# A nanobody against the flagellar rod protein FlgB

The surface this nanobody covers is mostly helical, a patch of aliphatic side chains bordered by polar and charged ones. It belongs to FlgB, a rod protein of the bacterial flagellar basal body.

Target sequence: MIVNPFFDSSKTNRILQASLDAHGIRQRALVHNIANVDTPGYRRIRVDFEEQLQKASEQLARGVDRVPAFAGVVPTMEVDMSRPLRADGSNVSIEREMADLSQNASKITQMTELLIRNYRDLKAAINGRS

Starting nanobody: QVQLQESGGGLVQAGGSLRLSCAASGRGLVEYTIGWFRQAPGKEREFVAAIRQIDGSTKYVDSVKGRFTISRDNSKNTVYLEMNSLKPEDTAVYYCGAVYAMRGGYLRPEDYDYWGQGTQVTVSS

Predicted complex (target, then binder):
Amino acid sequence: MIVNPFFDSSKTNRILQASLDAHGIRQRALVHNIANVDTPGYRRIRVDFEEQLQKASEQLARGVDRVPAFAGVVPTMEVDMSRPLRADGSNVSIEREMADLSQNASKITQMTELLIRNYRDLKAAINGRS
Amino acid sequence: QVQLQESGGGLVQAGGSLRLSCAASGRGLVEYTIGWFRQAPGKEREFVAAIRQIDGSTKYVDSVKGRFTISRDNSKNTVYLEMNSLKPEDTAVYYCGAVYAMRGGYLRPEDYDYWGQGTQVTVSS
Repeated sequence: MIVNPFFDSSKTNRILQASLDAHGIRQRALVHNIANVDTPGYRRIRVDFEEQLQKASEQLARGVDRVPAFAGVVPTMEVDMSRPLRADGSNVSIEREMADLSQNASKITQMTELLIRNYRDLKAAINGRS
Repeated sequence: QVQLQESGGGLVQAGGSLRLSCAASGRGLVEYTIGWFRQAPGKEREFVAAIRQIDGSTKYVDSVKGRFTISRDNSKNTVYLEMNSLKPEDTAVYYCGAVYAMRGGYLRPEDYDYWGQGTQVTVSS
């Protein structure tokens, strides 16, 4: 039995692309944190974007065309002060960074496969109408 | 990293209404699909309804179309299942689940990564 997936509009695909790009930035920051696991006093970089993404989603649900909210999704990079400090003043936990890296990589993979499928479906719909 | 808590279950007469709530916490909930499932005694957990958070699109099992409505309140990170015209066969434990389901897999319990503890709905005849 064929799975009946959700339909994805072109506006939905733009938000999904913004999400993928933001996860890419986060992936690079996680790698940078891991590379500095032995740097005394190093504070991990946190990449935030989910609030901006939620605002873009809300604008999509309302059908607003005034401001393309997905164009304004710019991930912020902040020093993360929320995690426990080690004896050397660093707050990098290699176990937590590796877990975060693995989770983020999985989301990148899933989002990439979704966008590839959606782009193929959009191309087929356009060509099938001509 | 996603936590879900259902509420709003109870005992109701046939033809009555209930609204279930699925309060969610976690990062990036907007990228998740929230689904409602139900499990009657001695039966498998079955799909009821789902909402994709990123664009608000919804799906329903045929037996509840026109009677149940799934919706969201992003300010409270809560998904609702409004159940009207309830029947005795709607009696079950209702669960909400969450999945990073940008790929459209949402119909089976094994598609979901996170679950709440469930809330009992009992519809008397």

Both chains are numbered sequentially, so nanobody positions follow no antibody numbering scheme. In the starting design, CDR1 lies against target H23, E50 and L53, CDR2 reaches from target F6 to L16 and S57, and CDR3 meets the helix running from target K107 to R117 as well as the N-terminal stretch. Every structure and outcome here is computed, and none comes from a binding measurement. Each candidate is made from the running best, and substitutions always refer to the binder.

1. It is through V30F that the binder is modified, and its predicted affinity falls steeply. V30, in CDR1, rests against target L53 and Q54; with phenylalanine there, the model cannot place the binder reliably. The ring is probably too large for a spot that suits a compact hydrophobic group.

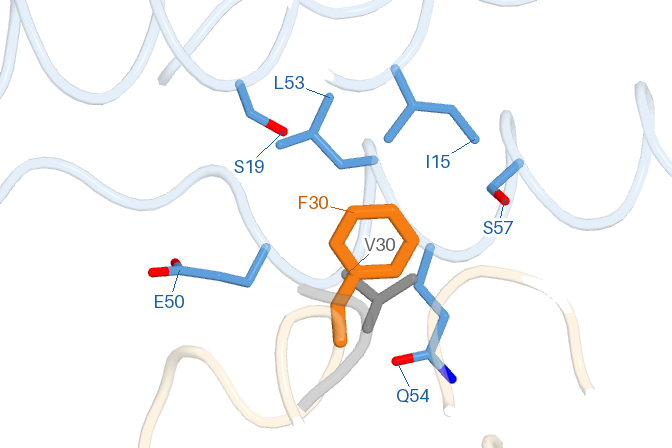
V30F near target L53 and Q54, with the old side chain gray, the new one orange and target residues blue. Throughout, dashed lines are the polar contacts of just the one model drawn; the description keeps to bonds found in a majority of the models.

2. With E31L + A50M + R103G + Y106W installed, the design is expected to prove a far inferior binder. Originally, E31 hydrogen-bonds to target S19 and H23, R103 forms a salt bridge with target E113, Y106 lies along target N4 to F6, and A50 grazes F6. Leucine and glycine cannot supply those polar side-chain contacts, but no dependable pose emerges and the blame cannot be divided.

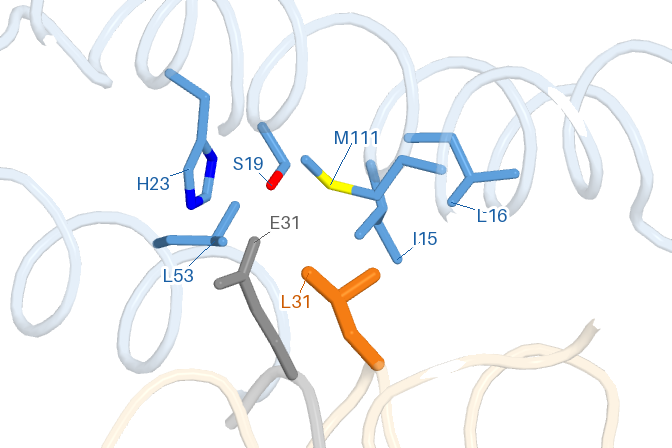
E31L beside target S19, H23 and L53.

3. Per the model, I54T probably lowers affinity sharply. I54, in CDR2, nestles against target I15 and L16 while its backbone hydrogen-bonds to target S57. Threonine keeps the branched shape but is smaller and polar, and the binding mode becomes uncertain. This patch appears to need a substantial aliphatic partner.

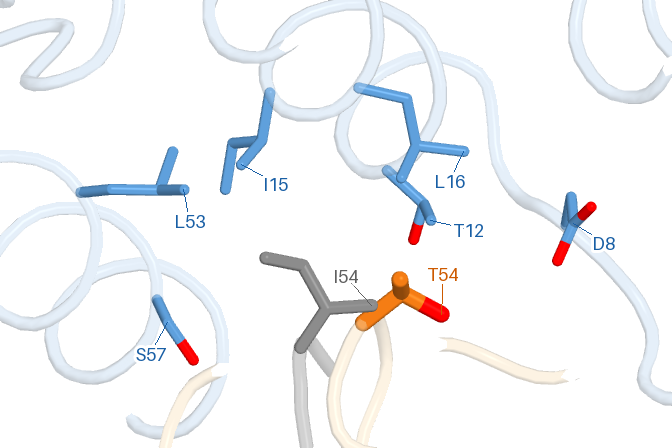
I54T overlaid on the earlier pose, near target I15, L16 and S57.

4. The next candidate carries R52V + I54F + D55Y + Y100V and is predicted to underperform the running best badly. The substitutions remove the salt bridge from R52 to target D8, put rings where I54 and D55 meet target L16 and T12, and shrink Y100, which lies on target K107, Q110 and M111. No trustworthy complex results, and any of these changes could be responsible.

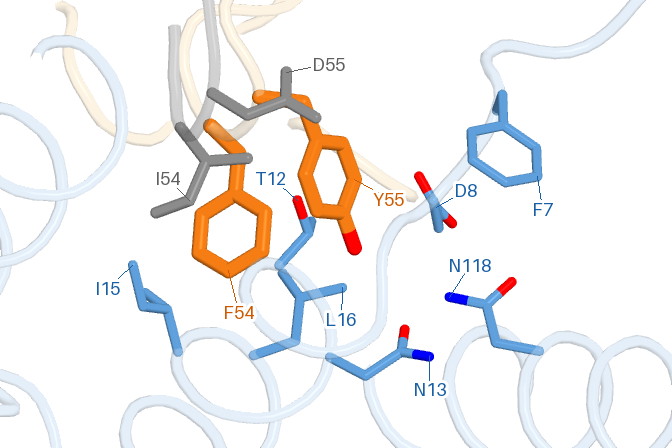
I54F + D55Y overlaid on the earlier pose, near target D8, T12, I15 and L16.

5. T58I gives a binder that is probably much looser than the running best, according to the model. T58, in CDR2, only brushes target F6, yet isoleucine leaves the complex without a settled arrangement. So slight a contact does not explain the loss.

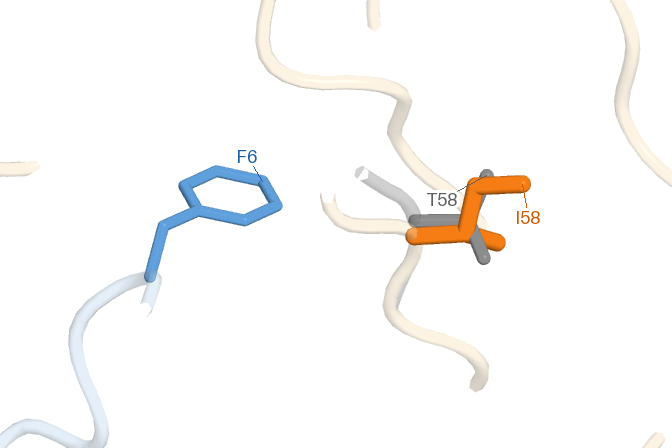
T58I with target F6.

6. Next to the running best, the Y100I variant is predicted to bind worse. Isoleucine keeps this CDR3 position against target K107 and M111 but gives up Q110, and the pose shifts. Binder E31 gains a salt bridge to K107, and Y32 and I54 gain packing, while V30, N74 and R103 lose theirs with target Q54, E58 and Q110, respectively. A broad ring seems to span this helix better than a branched chain.

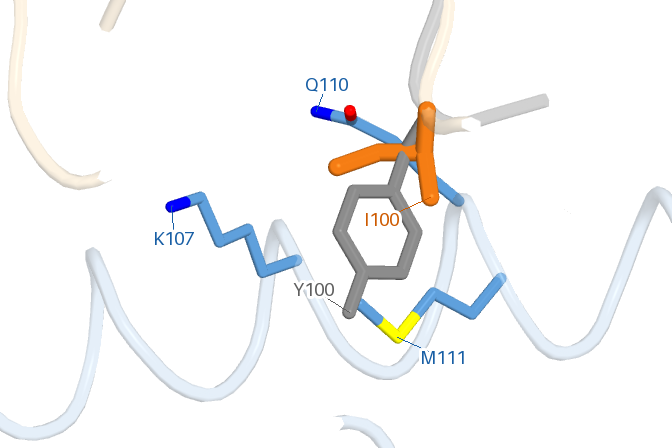
Y100I against target K107, Q110 and M111, with the old binder overlaid on the new pose.

7. R52V + Q53R + I54S + D55R rewrites part of CDR2, and computed affinity drops a long way. The original segment binds target D8, T12, I15 and L16, and holds S57 through its backbone; the new one cannot be positioned with confidence. Serine at 54 may repeat the problem seen with threonine, though the accompanying changes prevent a firm assignment.

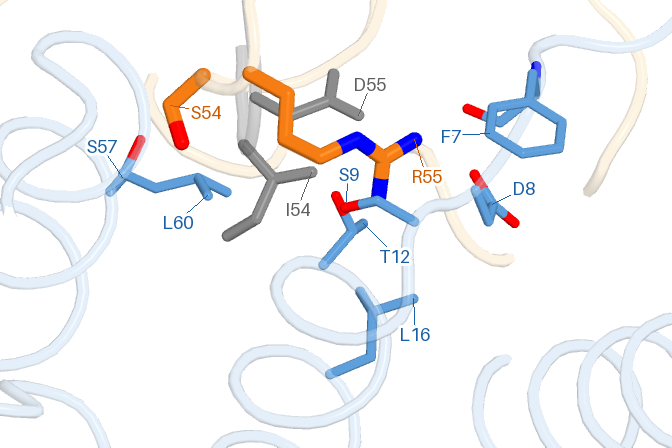
I54S + D55R overlaid on the earlier pose, near target D8, T12, L16 and S57.

8. With D55S installed, the nanobody is predicted to be a much poorer binder. D55 hydrogen-bonds to target T12 but sits near the like-charged target D8. Serine would remove that repulsion, yet the model finds no convincing pose. The carboxylate's bond to T12, or its role in shaping the loop, may matter more than the nearby charge.

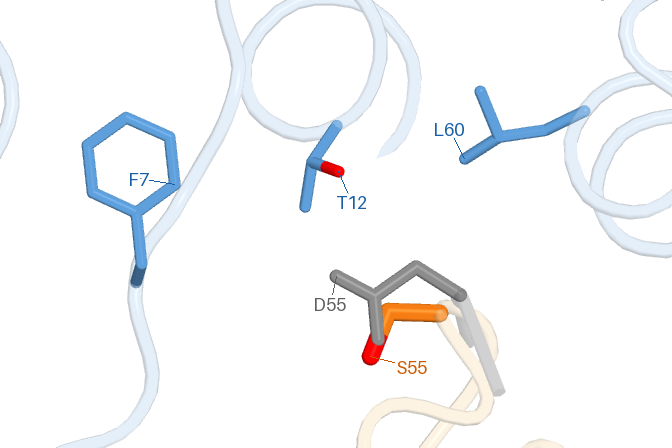
D55S overlaid on the earlier pose, near target F7, T12 and L60.

9. Per the model, R27K + A50G + R52I + Y100H probably weakens binding greatly. In the running best, R27 of CDR1 forms salt bridges with target D48 and E50. Lysine keeps the charge but has a different reach, while the other changes remove the R52 salt bridge, trim A50 and put a smaller, more polar ring at 100. The complex is too uncertain to show which matters most.

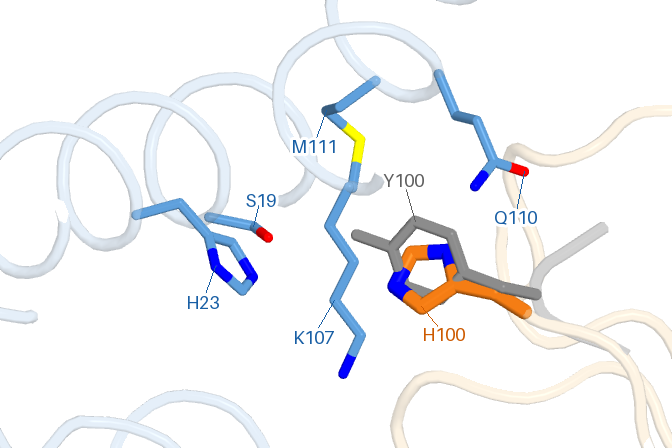
Y100H overlaid on the earlier pose, near target H23, K107, Q110 and M111.

10. A50K, assessed alone, falls far short of the running best in the prediction. Alanine just reaches target F6, whereas lysine finds no lasting partner. Binder N77 gains a hydrogen bond to target Q54, but D55 loses its bond to target T12, and R27 and Y100 lose packing with target E50 and M111. A long, charged chain at the base of CDR2 seems to unsettle all three loops.

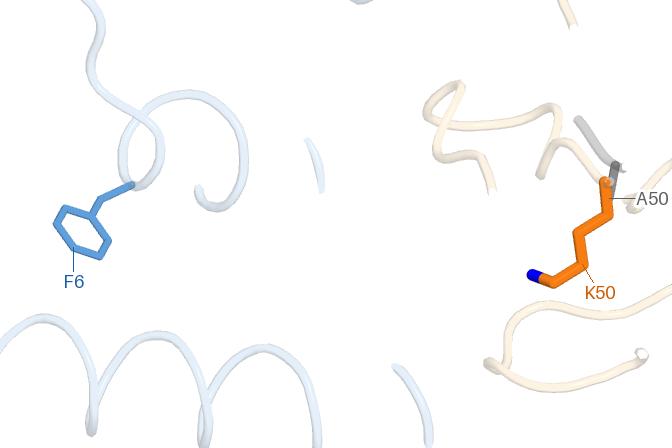
A50K with target F6.

11. Y32H + R52L + T58S + Y100F yields a binder that the model rates as probably tighter than the running best. F100 keeps the tyrosine's contacts with target K107, Q110 and M111 and adds H23. Binder A101 now lies against Q110 and M111, and E31 against M111. L52 gives up target F6, F7 and D8 for a light touch on L114, while H32 and S58 make no persistent contact. Closer nonpolar packing around M111 may account for the gain, but no substitution is isolated. All four are carried forward.

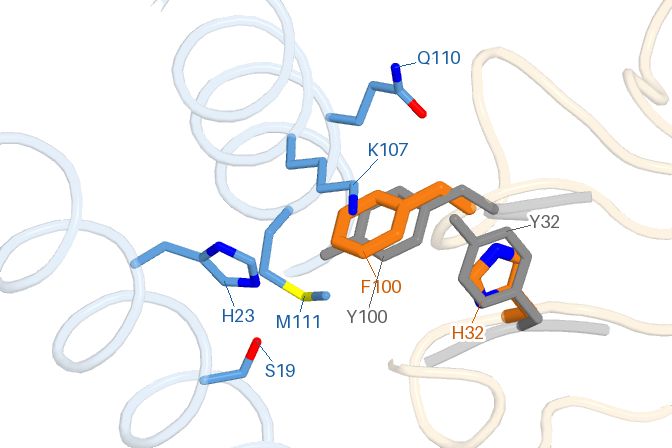
Y100F + Y32H near target H23, K107, Q110 and M111.

12. Next to the new running best, the G28S + F100Y + A101V + G105E variant is expected to bind far worse. G28 skims target E50, and G105 has no regular partner. F100 and A101 cover the area around target M111, where a restored hydroxyl and a larger neighbor could cause crowding. That remains conjecture, since no reliable pose is obtained and both glycines change too.

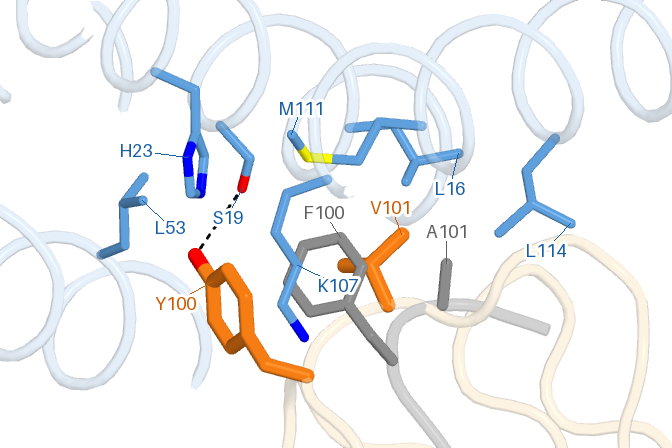
F100Y + A101V near target H23, K107, M111 and L114.

13. It is through G28N that CDR1 is modified, and modelled affinity declines steeply. The glycine's marginal contact with target E50 does not explain why the binding mode becomes doubtful. Glycine may permit a backbone turn, or leave room, that neighboring R27 needs to reach E50.

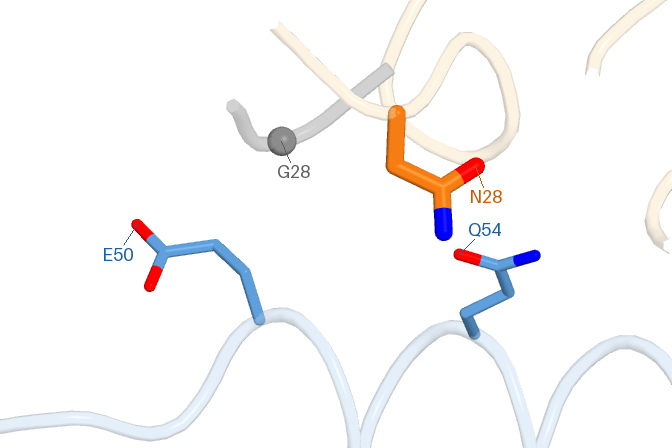
G28N overlaid on the earlier pose, near target E50 and Q54.

14. With L52M installed, the design is predicted to be a superior binder. Methionine, like leucine, only grazes target L114, so the contacts do not account for the gain. Its flexible, unbranched chain may fit more easily at this edge of the interface. M52 is carried forward.

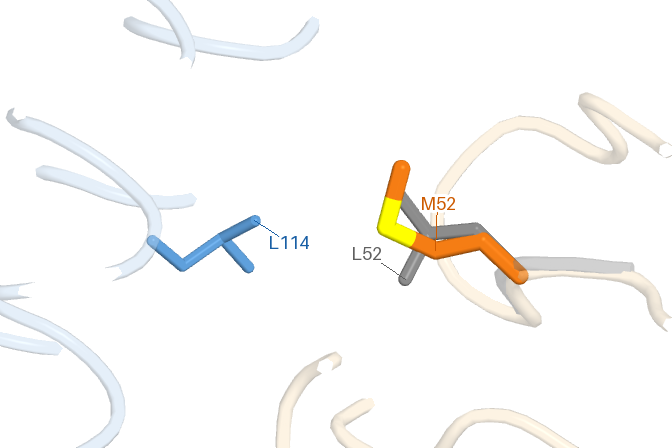
L52M with target L114.

15. The model suggests that G28D + V30T + F100N + G104D lowers affinity substantially. Polar groups replace V30, against target L53, and F100, against target M111. Aspartates replace the glycines near target E50 and R117, the first risking repulsion. No credible pose remains; lost hydrophobic contact is a plausible cause, though changing G28 may be enough by itself.

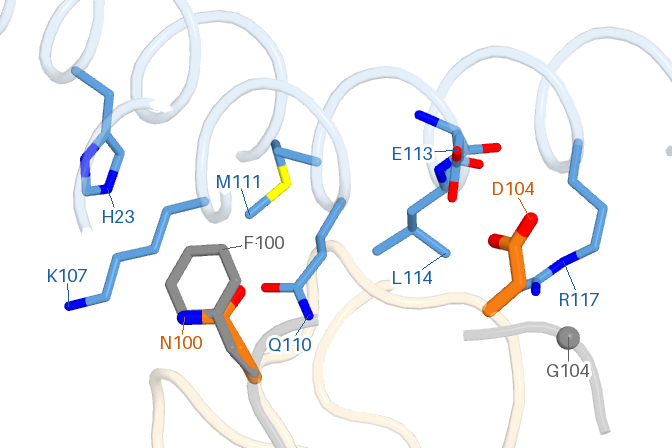
F100N + G104D overlaid on the earlier pose, near target H23, K107, M111 and R117.

16. F100R, tested singly, is computed to underperform the running best by a wide margin. The phenyl ring lies among target H23, K107, Q110 and M111. Arginine would bring a positive charge beside K107 and sacrifice the ring's nonpolar face, which may be why the model cannot settle on a complex.

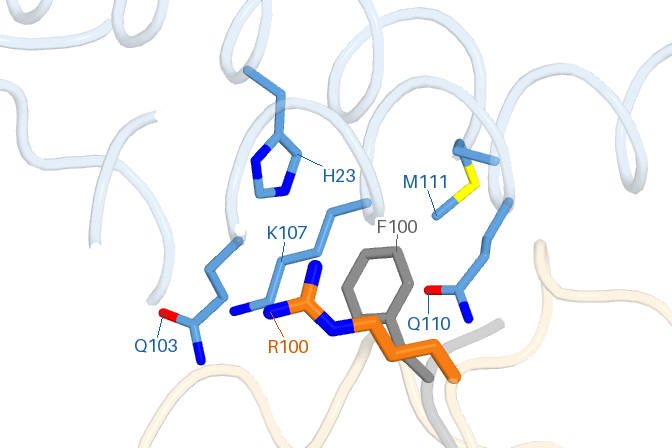
F100R overlaid on the earlier pose, near target H23, K107, Q110 and M111.

17. G28L makes a binder predicted to be much looser than the running best. Leucine goes beyond the glycine's faint contact with target E50 and leans on target E51 and Q54. However, binder R27 loses its salt bridge to E50, even as it escapes the like-charged target R26. The added packing appears a poor exchange, consistent with a need for glycine here.

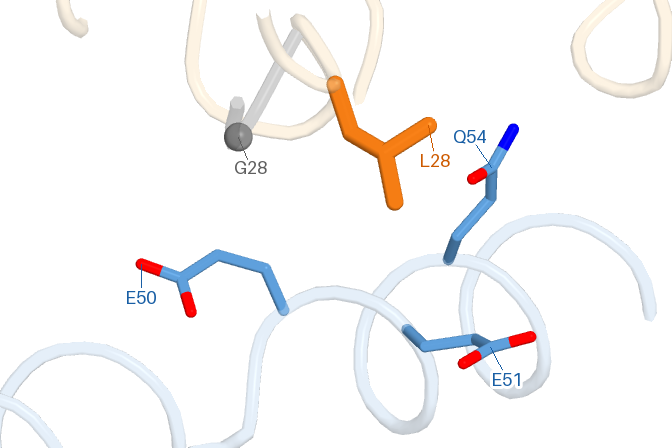
G28L beside target E50, E51 and Q54.

18. Next to the running best, the R27L variant is predicted to bind far worse. R27 lies along target E50 and pairs with its charge, despite the nearby target R26. Leucine cannot form that ion pair, and the pose becomes unreliable. The attraction to E50 seems to outweigh any repulsion from R26.

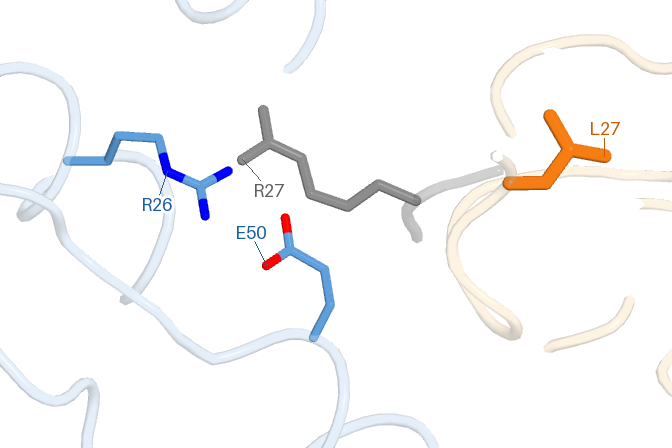
R27L overlaid on the earlier pose, near target R26 and E50.

The best design overall is candidate 14, which carries Y32H + R52M + T58S + Y100F relative to the start. It is predicted to bind far better than the starting nanobody, and its interface is modelled with confidence.

Final nanobody: QVQLQESGGGLVQAGGSLRLSCAASGRGLVEHTIGWFRQAPGKEREFVAAIMQIDGSSKYVDSVKGRFTISRDNSKNTVYLEMNSLKPEDTAVYYCGAVFAMRGGYLRPEDYDYWGQGTQVTVSS

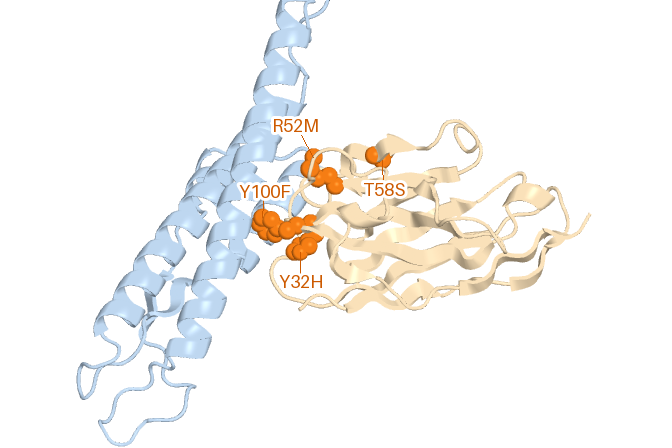
The final complex, with the target pale blue, the binder pale orange and the side chains that differ from the start as orange spheres.

The predictions favor a binder that covers FlgB's helices with closely fitted nonpolar groups. In CDR3, that means an aromatic ring at 100, phenylalanine in the best design, against target H23, K107, Q110 and M111, with the small A101 beside it on M111 and L114. The compact V30 serves target L53 and Q54, and the aliphatic I54 serves target I15 and L16. At 52, methionine is preferred to leucine, and the original salt bridge to target D8 appears dispensable.

Polar contacts surround this core. The favored design keeps R27 paired with target E50, E31 hydrogen-bonded to target S19 and H23, and D55 bonded to target T12, all with like charges nearby in the starting design. Binder Q53 and I54 hold target S57 through their backbones, as M102 holds target R117, and framework residues Q1 and R72 bond to target Q103 and S57.

The predictions disfavor replacing G28, putting a ring at 30, or placing a small polar residue at 54. They also argue against leucine at 27, serine at 55, and isoleucine or arginine at 100. Positions with little target contact are not necessarily free to vary, since lysine at 50 and isoleucine at 58 each carry a large predicted cost.